Target: competence protein ComGF from Lactobacillales.

Target sequence: MQQQLQRTKEKEWEVFLIQLEYELKDDYFVKVADNTLYLKSERGEEVLIQPYQTMVRKRKNGGHQPMLTDVASFTLRKEKEQIQLEVVFLNGYKRWGQWEIQTA

Starting nanobody, numbered sequentially along the chain: EVQLVESGGGTVQPGGSLRLSCEVSGTTFSILDMGWDRQAPGKQRELVATILDDGFIIYADSVKGRFAISRDKDKNTVYLEMNNLKPEDTAVYYCDVGLFDYATGLSRDSWGQGTQVTVSS

This is the structural model for those sequences.
Amino acid sequence: MQQQLQRTKEKEWEVFLIQLEYELKDDYFVKVADNTLYLKSERGEEVLIQPYQTMVRKRKNGGHQPMLTDVASFTLRKEKEQIQLEVVFLNGYKRWGQWEIQTA
Amino acid sequence: EVQLVESGGGTVQPGGSLRLSCEVSGTTFSILDMGWDRQAPGKQRELVATILDDGFIIYADSVKGRFAISRDKDKNTVYLEMNNLKPEDTAVYYCDVGLFDYATGLSRDSWGQGTQVTVSS
């Protein structure tokens, strides 16, 4: 009997969480604006994690990489030293997360 | 139409090695990730390893240090080197590819037919 899960969105979400945590660990936090996460690398490069069409993408050095696909909405807020995220996929799945940030 | 050609499975003794490969062809979509899942009889399918388009690699905890994933972008081929194989690694291994259409912003999964890996004492 095969488990009936929408494996693509669960896989994408798990991978996205790992990638986001990696970026937050490796890059400096700048701000959250317009549902976009602004980071800066140790080399001074701007890194954006933002909604675009029906995806969430990472932009760095003129490059463009999808991080999540089939996205209906991507809502990102900053509360004190925490960022909070809700994602709704086109199939109705909702996922959320929160992370502590360091503004050093 | 997307085609996945898997090879490299077989039967080995505990401690043995195998190398799996999967070549992807017949698609105009971008490849988001390439990797391997496995399913043992009576168990849930589980992720083994995947490599993302930017080179980021994820392994299941149960295979870290023993398995190595790699790819050849020119050939759209992903490889899994499996070392120090154990009886619990016995399963059907499926190539698993995430595809993305930039024109629509929509994604597709594609899986191979699976290749049997048997580790028997």

All structures and binding effects were predicted by computation; none was measured experimentally.

## Candidate 1

L32M+Y102G+T104V was predicted to weaken binding. In the starting binder, L32 in CDR1 and Y102 in CDR3 both lay against target P66, with Y102 also covering target M55 and H64. Glycine removed that ring, a plausible cost, but no reliable complex emerged to show it.

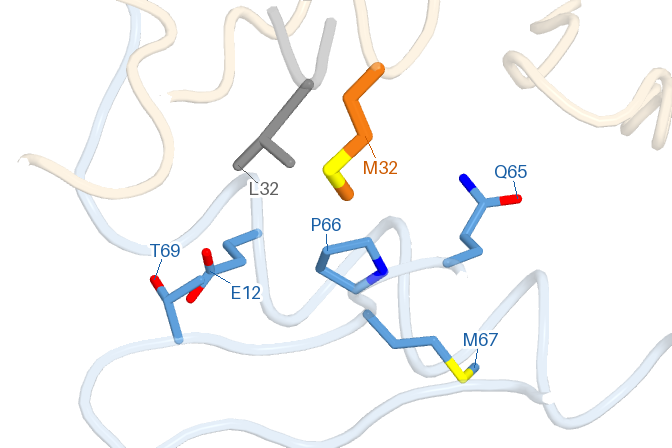
L32M, with the old side chain gray, the new one orange, and target E12, Q65, P66, M67 and T69 blue. Each close-up shows one of several predicted models, with close polar atoms joined by dashes; the description keeps to bonds found in a majority of the models.

## Candidate 2

D96R+Y102F, both in CDR3, lowered predicted affinity. Binder D96 had formed salt bridges with target R7 and K11, so arginine may have turned attraction into repulsion. Phenylalanine kept the ring at 102 without its hydroxyl. The new contacts were uncertain.

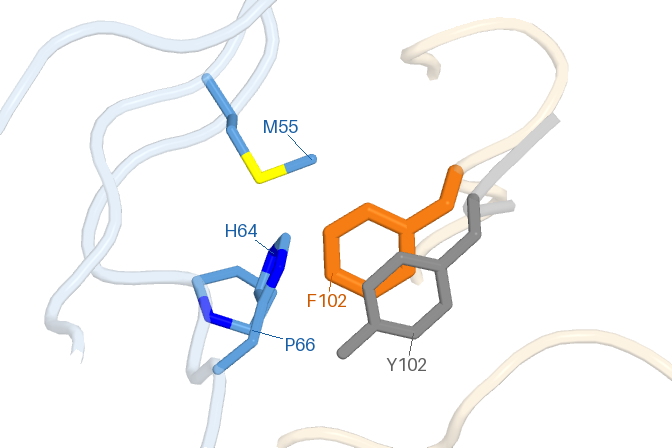
Y102F overlaid on the parent pose, beside target M55, H64 and P66.

## Candidate 3

G98K+L106R+D109H was predicted to be harmful. Of these CDR3 residues, only D109 had made a firm contact, hydrogen-bonding to target T8. The candidate could not be placed reliably; added positive charge perhaps suited target R7 and K11 poorly.

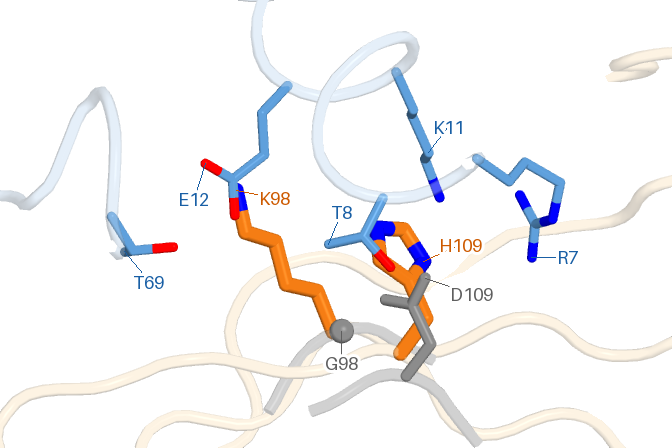
D109H and G98K overlaid on the parent pose, near target R7, T8, K11 and E12.

## Candidate 4

Predicted affinity fell with Y102V+D109L. Valine offered less surface for target M55, H64 and P66, and leucine's side chain could not hydrogen-bond to target T8. Without a dependable pose, either explanation remained possible.

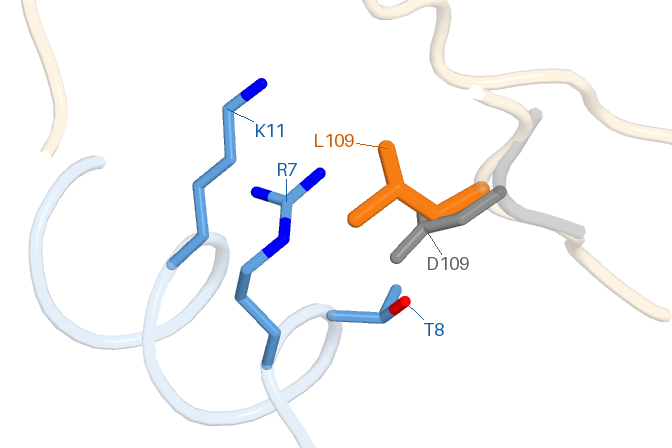
D109L overlaid on the parent pose, beside target R7, T8 and K11.

## Candidate 5

L52N+D54T+F56W in CDR2 was predicted to weaken binding. Binder L52 and F56 had covered target helix residues V15, I18, Q19 and Y22, while D54 hydrogen-bonded to target Q65. A polar amide and a bulkier ring may have disturbed that fit, though the new geometry was unresolved.

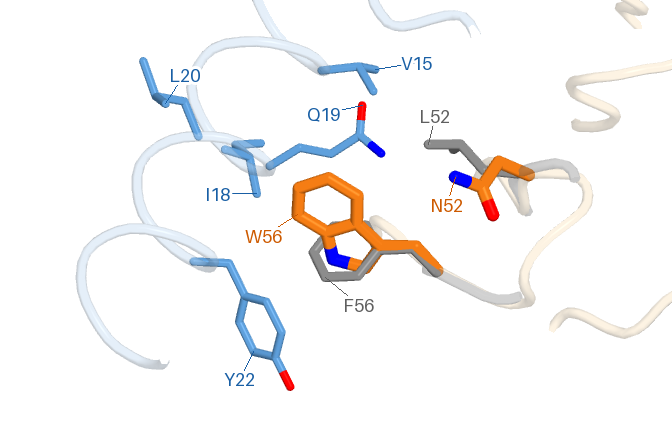
F56W and L52N overlaid on the parent pose, along target V15, I18, Q19 and Y22.

## Candidate 6

F100L+T104I had lower predicted affinity, leaving the starting design as the parent sequence. In CDR3, F100 had rested on target M55, P66 and T69, whereas T104 only grazed target T54. Losing the ring seemed the likelier cause, but no trustworthy pose was obtained.

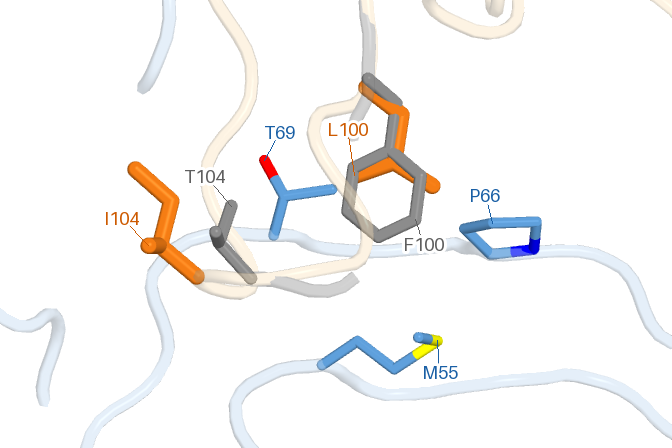
F100L and T104I overlaid on the parent pose, near target M55, P66 and T69.

## Candidate 7

D33Y+D96S+R108E was predicted to strengthen binding and became the parent sequence. Both aspartates gave up their salt bridges: Y33 in CDR1 now leaned on target K11, which S96 merely brushed. Position 108 made no steady contact before or after.

The binder shifted, forming salt bridges from framework D37 to target K11 and from D54 to target K58, while L47 met target E14. Binder R45 escaped the like charge of target R7, although T50 and F56 lost some packing. The gain may have come from this overall rearrangement.

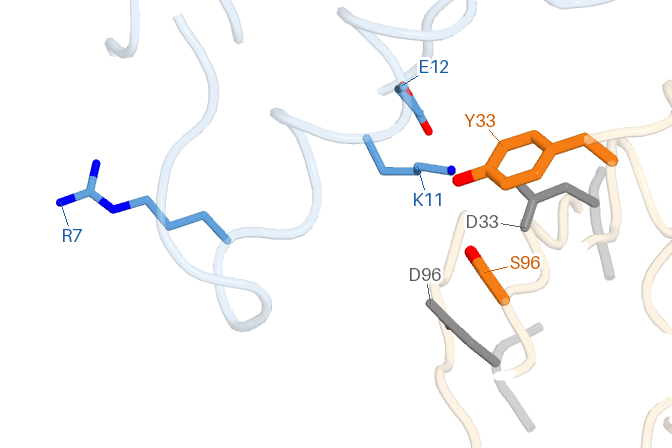
D33Y and D96S with target R7, K11 and E12.

## Candidate 8

L52A+Y102F sharply lowered predicted affinity. Alanine was probably too short to replace leucine against target V15 and Q19. However, the binder's placement was uncertain, and removing the hydroxyl from Y102, beside target P66, could also have mattered.

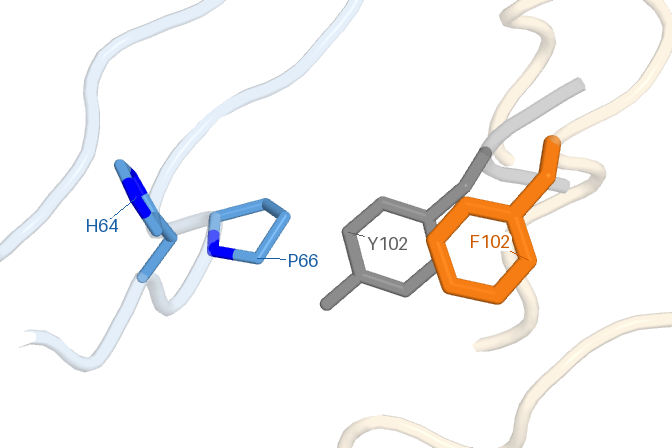
Y102F overlaid on the parent pose, beside target H64 and P66.

## Candidate 9

F56H+S96Y was predicted to be harmful. The binder moved: position 56 left target Q19 and Y22 for T69, and Y96 only skimmed target H64. Binder L52 lost target V15, and F100 lost target M55, suggesting that the new orientation sacrificed useful hydrophobic packing.

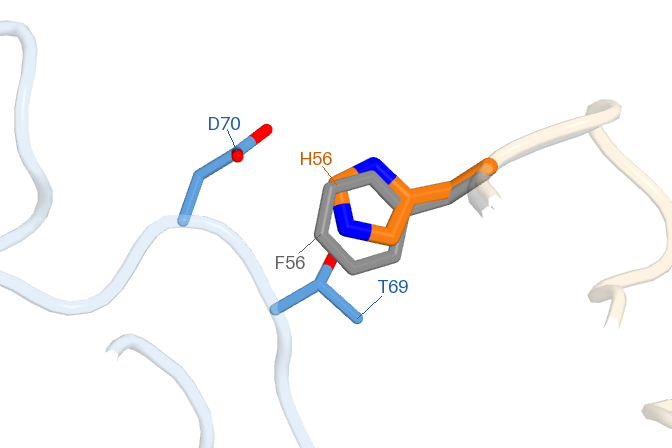
F56H near target T69 and D70, with the old binder overlaid on the new pose.

## Candidate 10

E108L+D109S reduced predicted affinity. Binder E108 had no persistent partner, while D109 lay against target T8 and near the like charge of target E12. Removing that repulsion might have been expected to help, so the old contacts did not explain the result, and the new ones were unreliable.

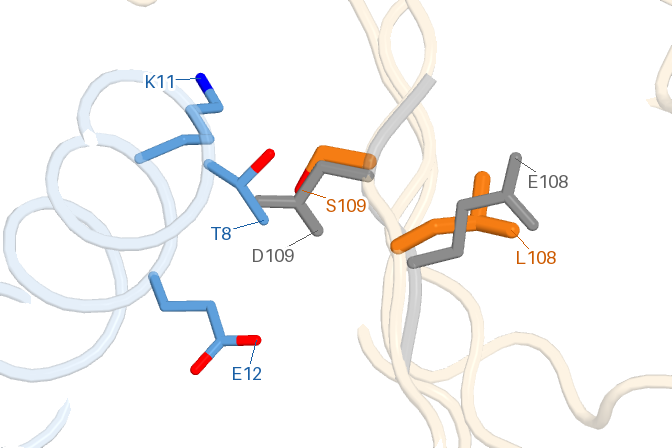
D109S and E108L with target T8, K11 and E12.

## Candidate 11

Y33A+L52H was predicted to weaken binding greatly. It removed the ring lying on target K11 and placed a polar side chain where leucine had met target V15 and Q19. Packing along the helix probably suffered, although no clear binding mode emerged.

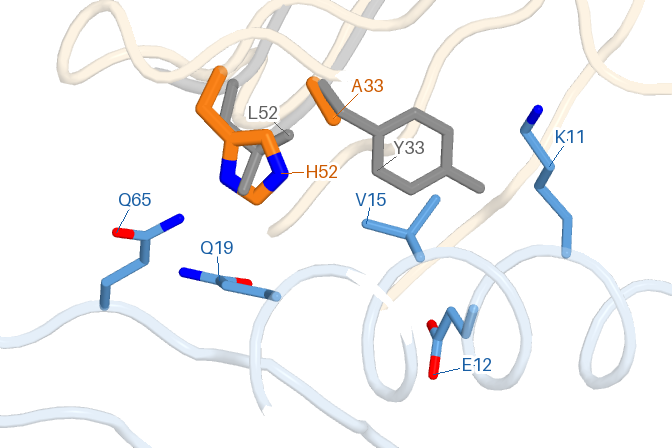
L52H and Y33A overlaid on the parent pose, near target K11, V15 and Q19.

## Candidate 12

G98L+S107R raised predicted affinity and was carried forward. In CDR3, L98 reached target E12 where glycine had made no lasting contact, and binder Y33 gained packing against target V15. R107 kept serine's hydrogen bond to target T69, lost the one to D70, and formed a salt bridge with target E12 while approaching positively charged K9. Filling space at 98 may have helped, but the replacements were not tested separately.

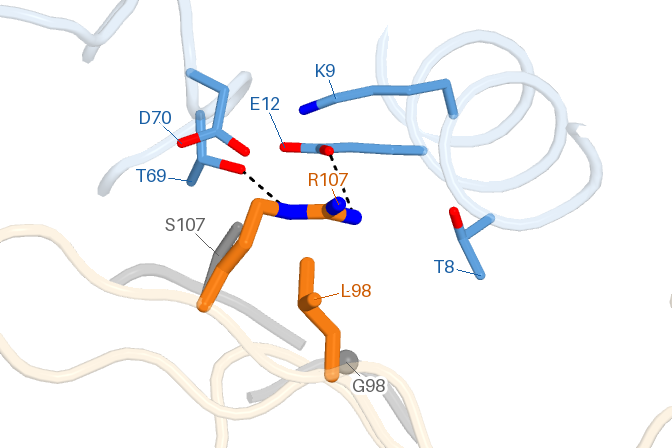
S107R and G98L with target K9, E12, T69 and D70.

## Candidate 13

Predicted affinity was far lower with Y33Q+S96N+R107Y. Binder Y33 had covered target K11 and V15, S96 had hydrogen-bonded to that lysine, and R107 had paired with target E12. Disturbing these neighbouring contacts together may have been too costly; the resulting complex was poorly defined.

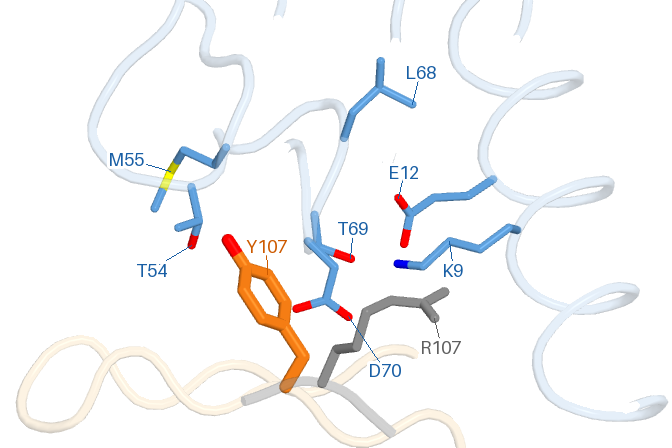
R107Y with target K9, E12, T69 and D70.

## Candidate 14

T50I+R107Y+D109Q was predicted to be very harmful. Tyrosine could not keep the salt bridge to target E12, glutamine altered the partner of target T8, and isoleucine removed a CDR2 hydroxyl near target K11. With no credible pose, the cause stayed open.

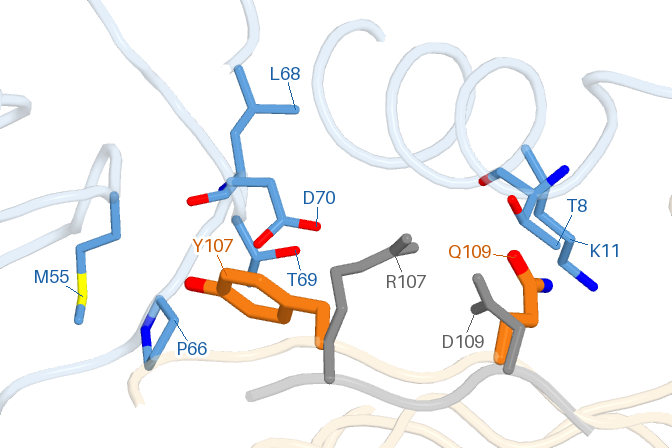
R107Y and D109Q overlaid on the parent pose, near target T8, K11, T69 and D70.

## Candidate 15

L32N+D109S greatly weakened predicted binding. Asparagine was presumably a poorer match than leucine for the nonpolar ring of target P66, and serine may have fallen short of target T8, aspartate's hydrogen-bond partner. Neither new contact could be established.

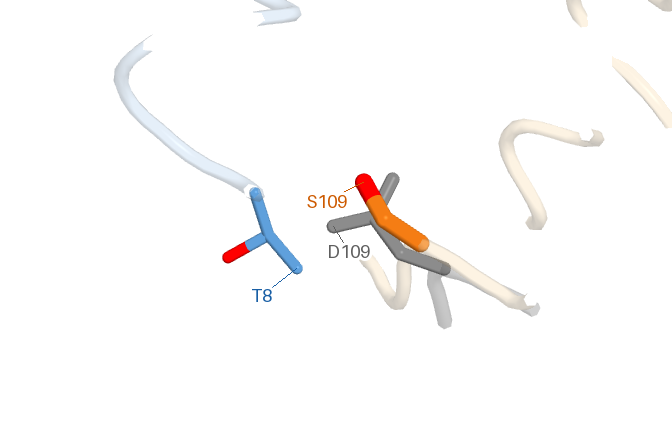
D109S overlaid on the parent pose, beside target T8.

## Candidate 16

L52E+D54S+F56I gave much lower predicted affinity. It put a charge beside hydrophobic target V15, removed the acid paired with target K58, and took away the ring against target Q19 and Y22. Any of these could have contributed, and the binder's position was indeterminate.

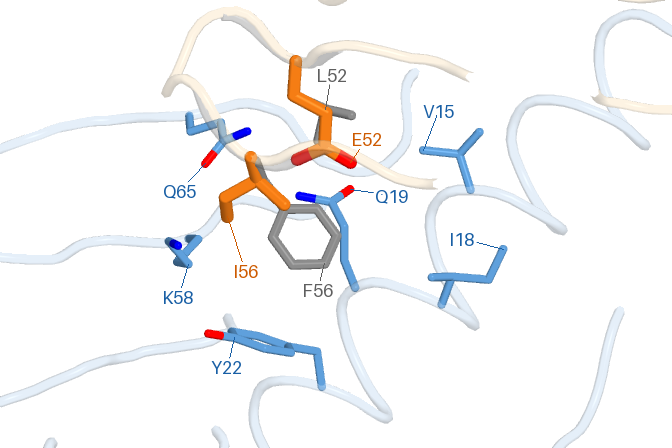
L52E and F56I overlaid on the parent pose, near target V15, Q19, Y22 and K58.

## Candidate 17

R107S+S110T was predicted to strengthen binding greatly and became the parent sequence. The restored serine hydrogen-bonded to target T69 and D70, giving up the salt bridge to target E12 but removing a positive charge near K9. At the end of CDR3, T110 hydrogen-bonded to target Q2, whereas S110 had lacked a steady partner.

Framework R45 gained packing against target M1 and L5 and a salt bridge with E10, while binder D109 lost its packing against target T8. Closer engagement of the target's N-terminal region plausibly contributed, though neither replacement could be credited alone.

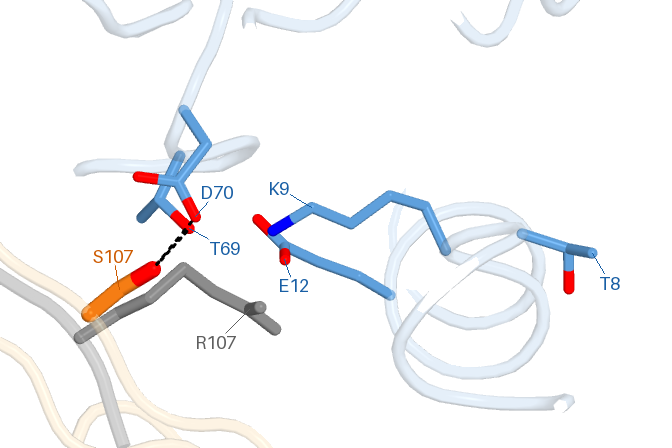
R107S with target K9, E12, T69 and D70.

## Candidate 18

Y33L+T110L was predicted to be harmful. L33 retained contact with target V15 but not K11, and L110 lost the hydrogen bond to target Q2. Binder R45 also let go of target M1 and E10, losses that apparently outweighed its moving away from the like charge of K11.

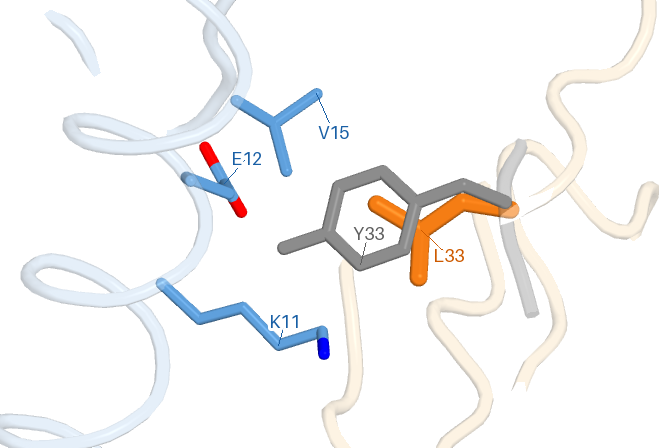
Y33L with target K11, E12 and V15.

## Candidate 19

L52F+F56P lowered predicted affinity. F52 still met target V15 and Q19, but P56 kept only target Y22. Binder Y33 and T50 lost their packing and hydrogen bond, respectively, with target K11, suggesting that reshaping CDR2 had disturbed contacts farther along the helix.

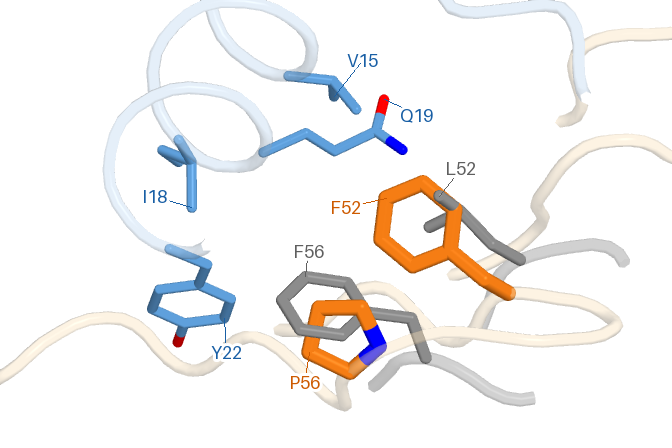
L52F and F56P with target V15, I18, Q19 and Y22.

## Final design

Candidate 17 was the best overall, with far higher predicted affinity than the start and a confidently modelled interface. It carried D33Y+D96S+G98L+R108E+S110T.

Final sequence: EVQLVESGGGTVQPGGSLRLSCEVSGTTFSILYMGWDRQAPGKQRELVATILDDGFIIYADSVKGRFAISRDKDKNTVYLEMNNLKPEDTAVYYCSVLLFDYATGLSEDTWGQGTQVTVSS

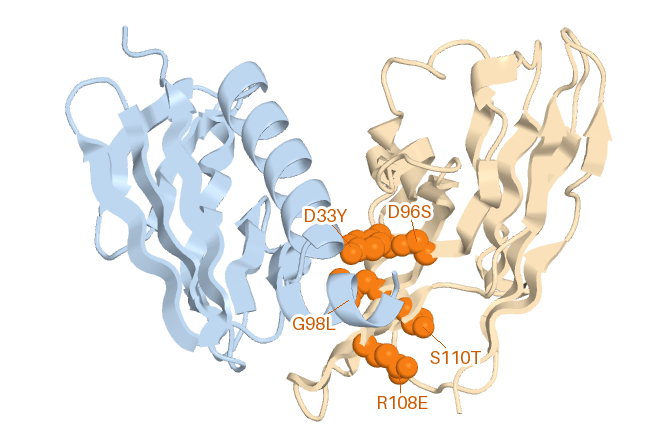
The final complex, with the target pale blue, the binder pale orange, and side chains that differ from the start as orange spheres.

## What the predictions favored

Along the target helix from K11 to Y22, the predictions favored aromatic and aliphatic binder side chains: Y33 spanning target K11 and V15, L52 and F56 covering V15, Q19 and Y22, I58 against V15 and I18, and L98 against E12. Binder L32, F100 and Y102 supplied similar packing around target P66.

Elsewhere they favored small hydroxyl side chains: binder S107 for target T69 and D70, T110 for target Q2, and T50 for target K11. The framework contributed complementary charges, D37 for target K11 and R45 for target E10 and E14, while W111 lay along the target's N-terminal region.

Candidates fared worse when they shrank the packing residues or made them more polar, put a large side chain at 96, or replaced D109. More salt bridges were not automatically better, since those at binder positions 33, 96 and 107 were given up in improved candidates. Because every candidate combined replacements, these preferences remained inferences about individual positions.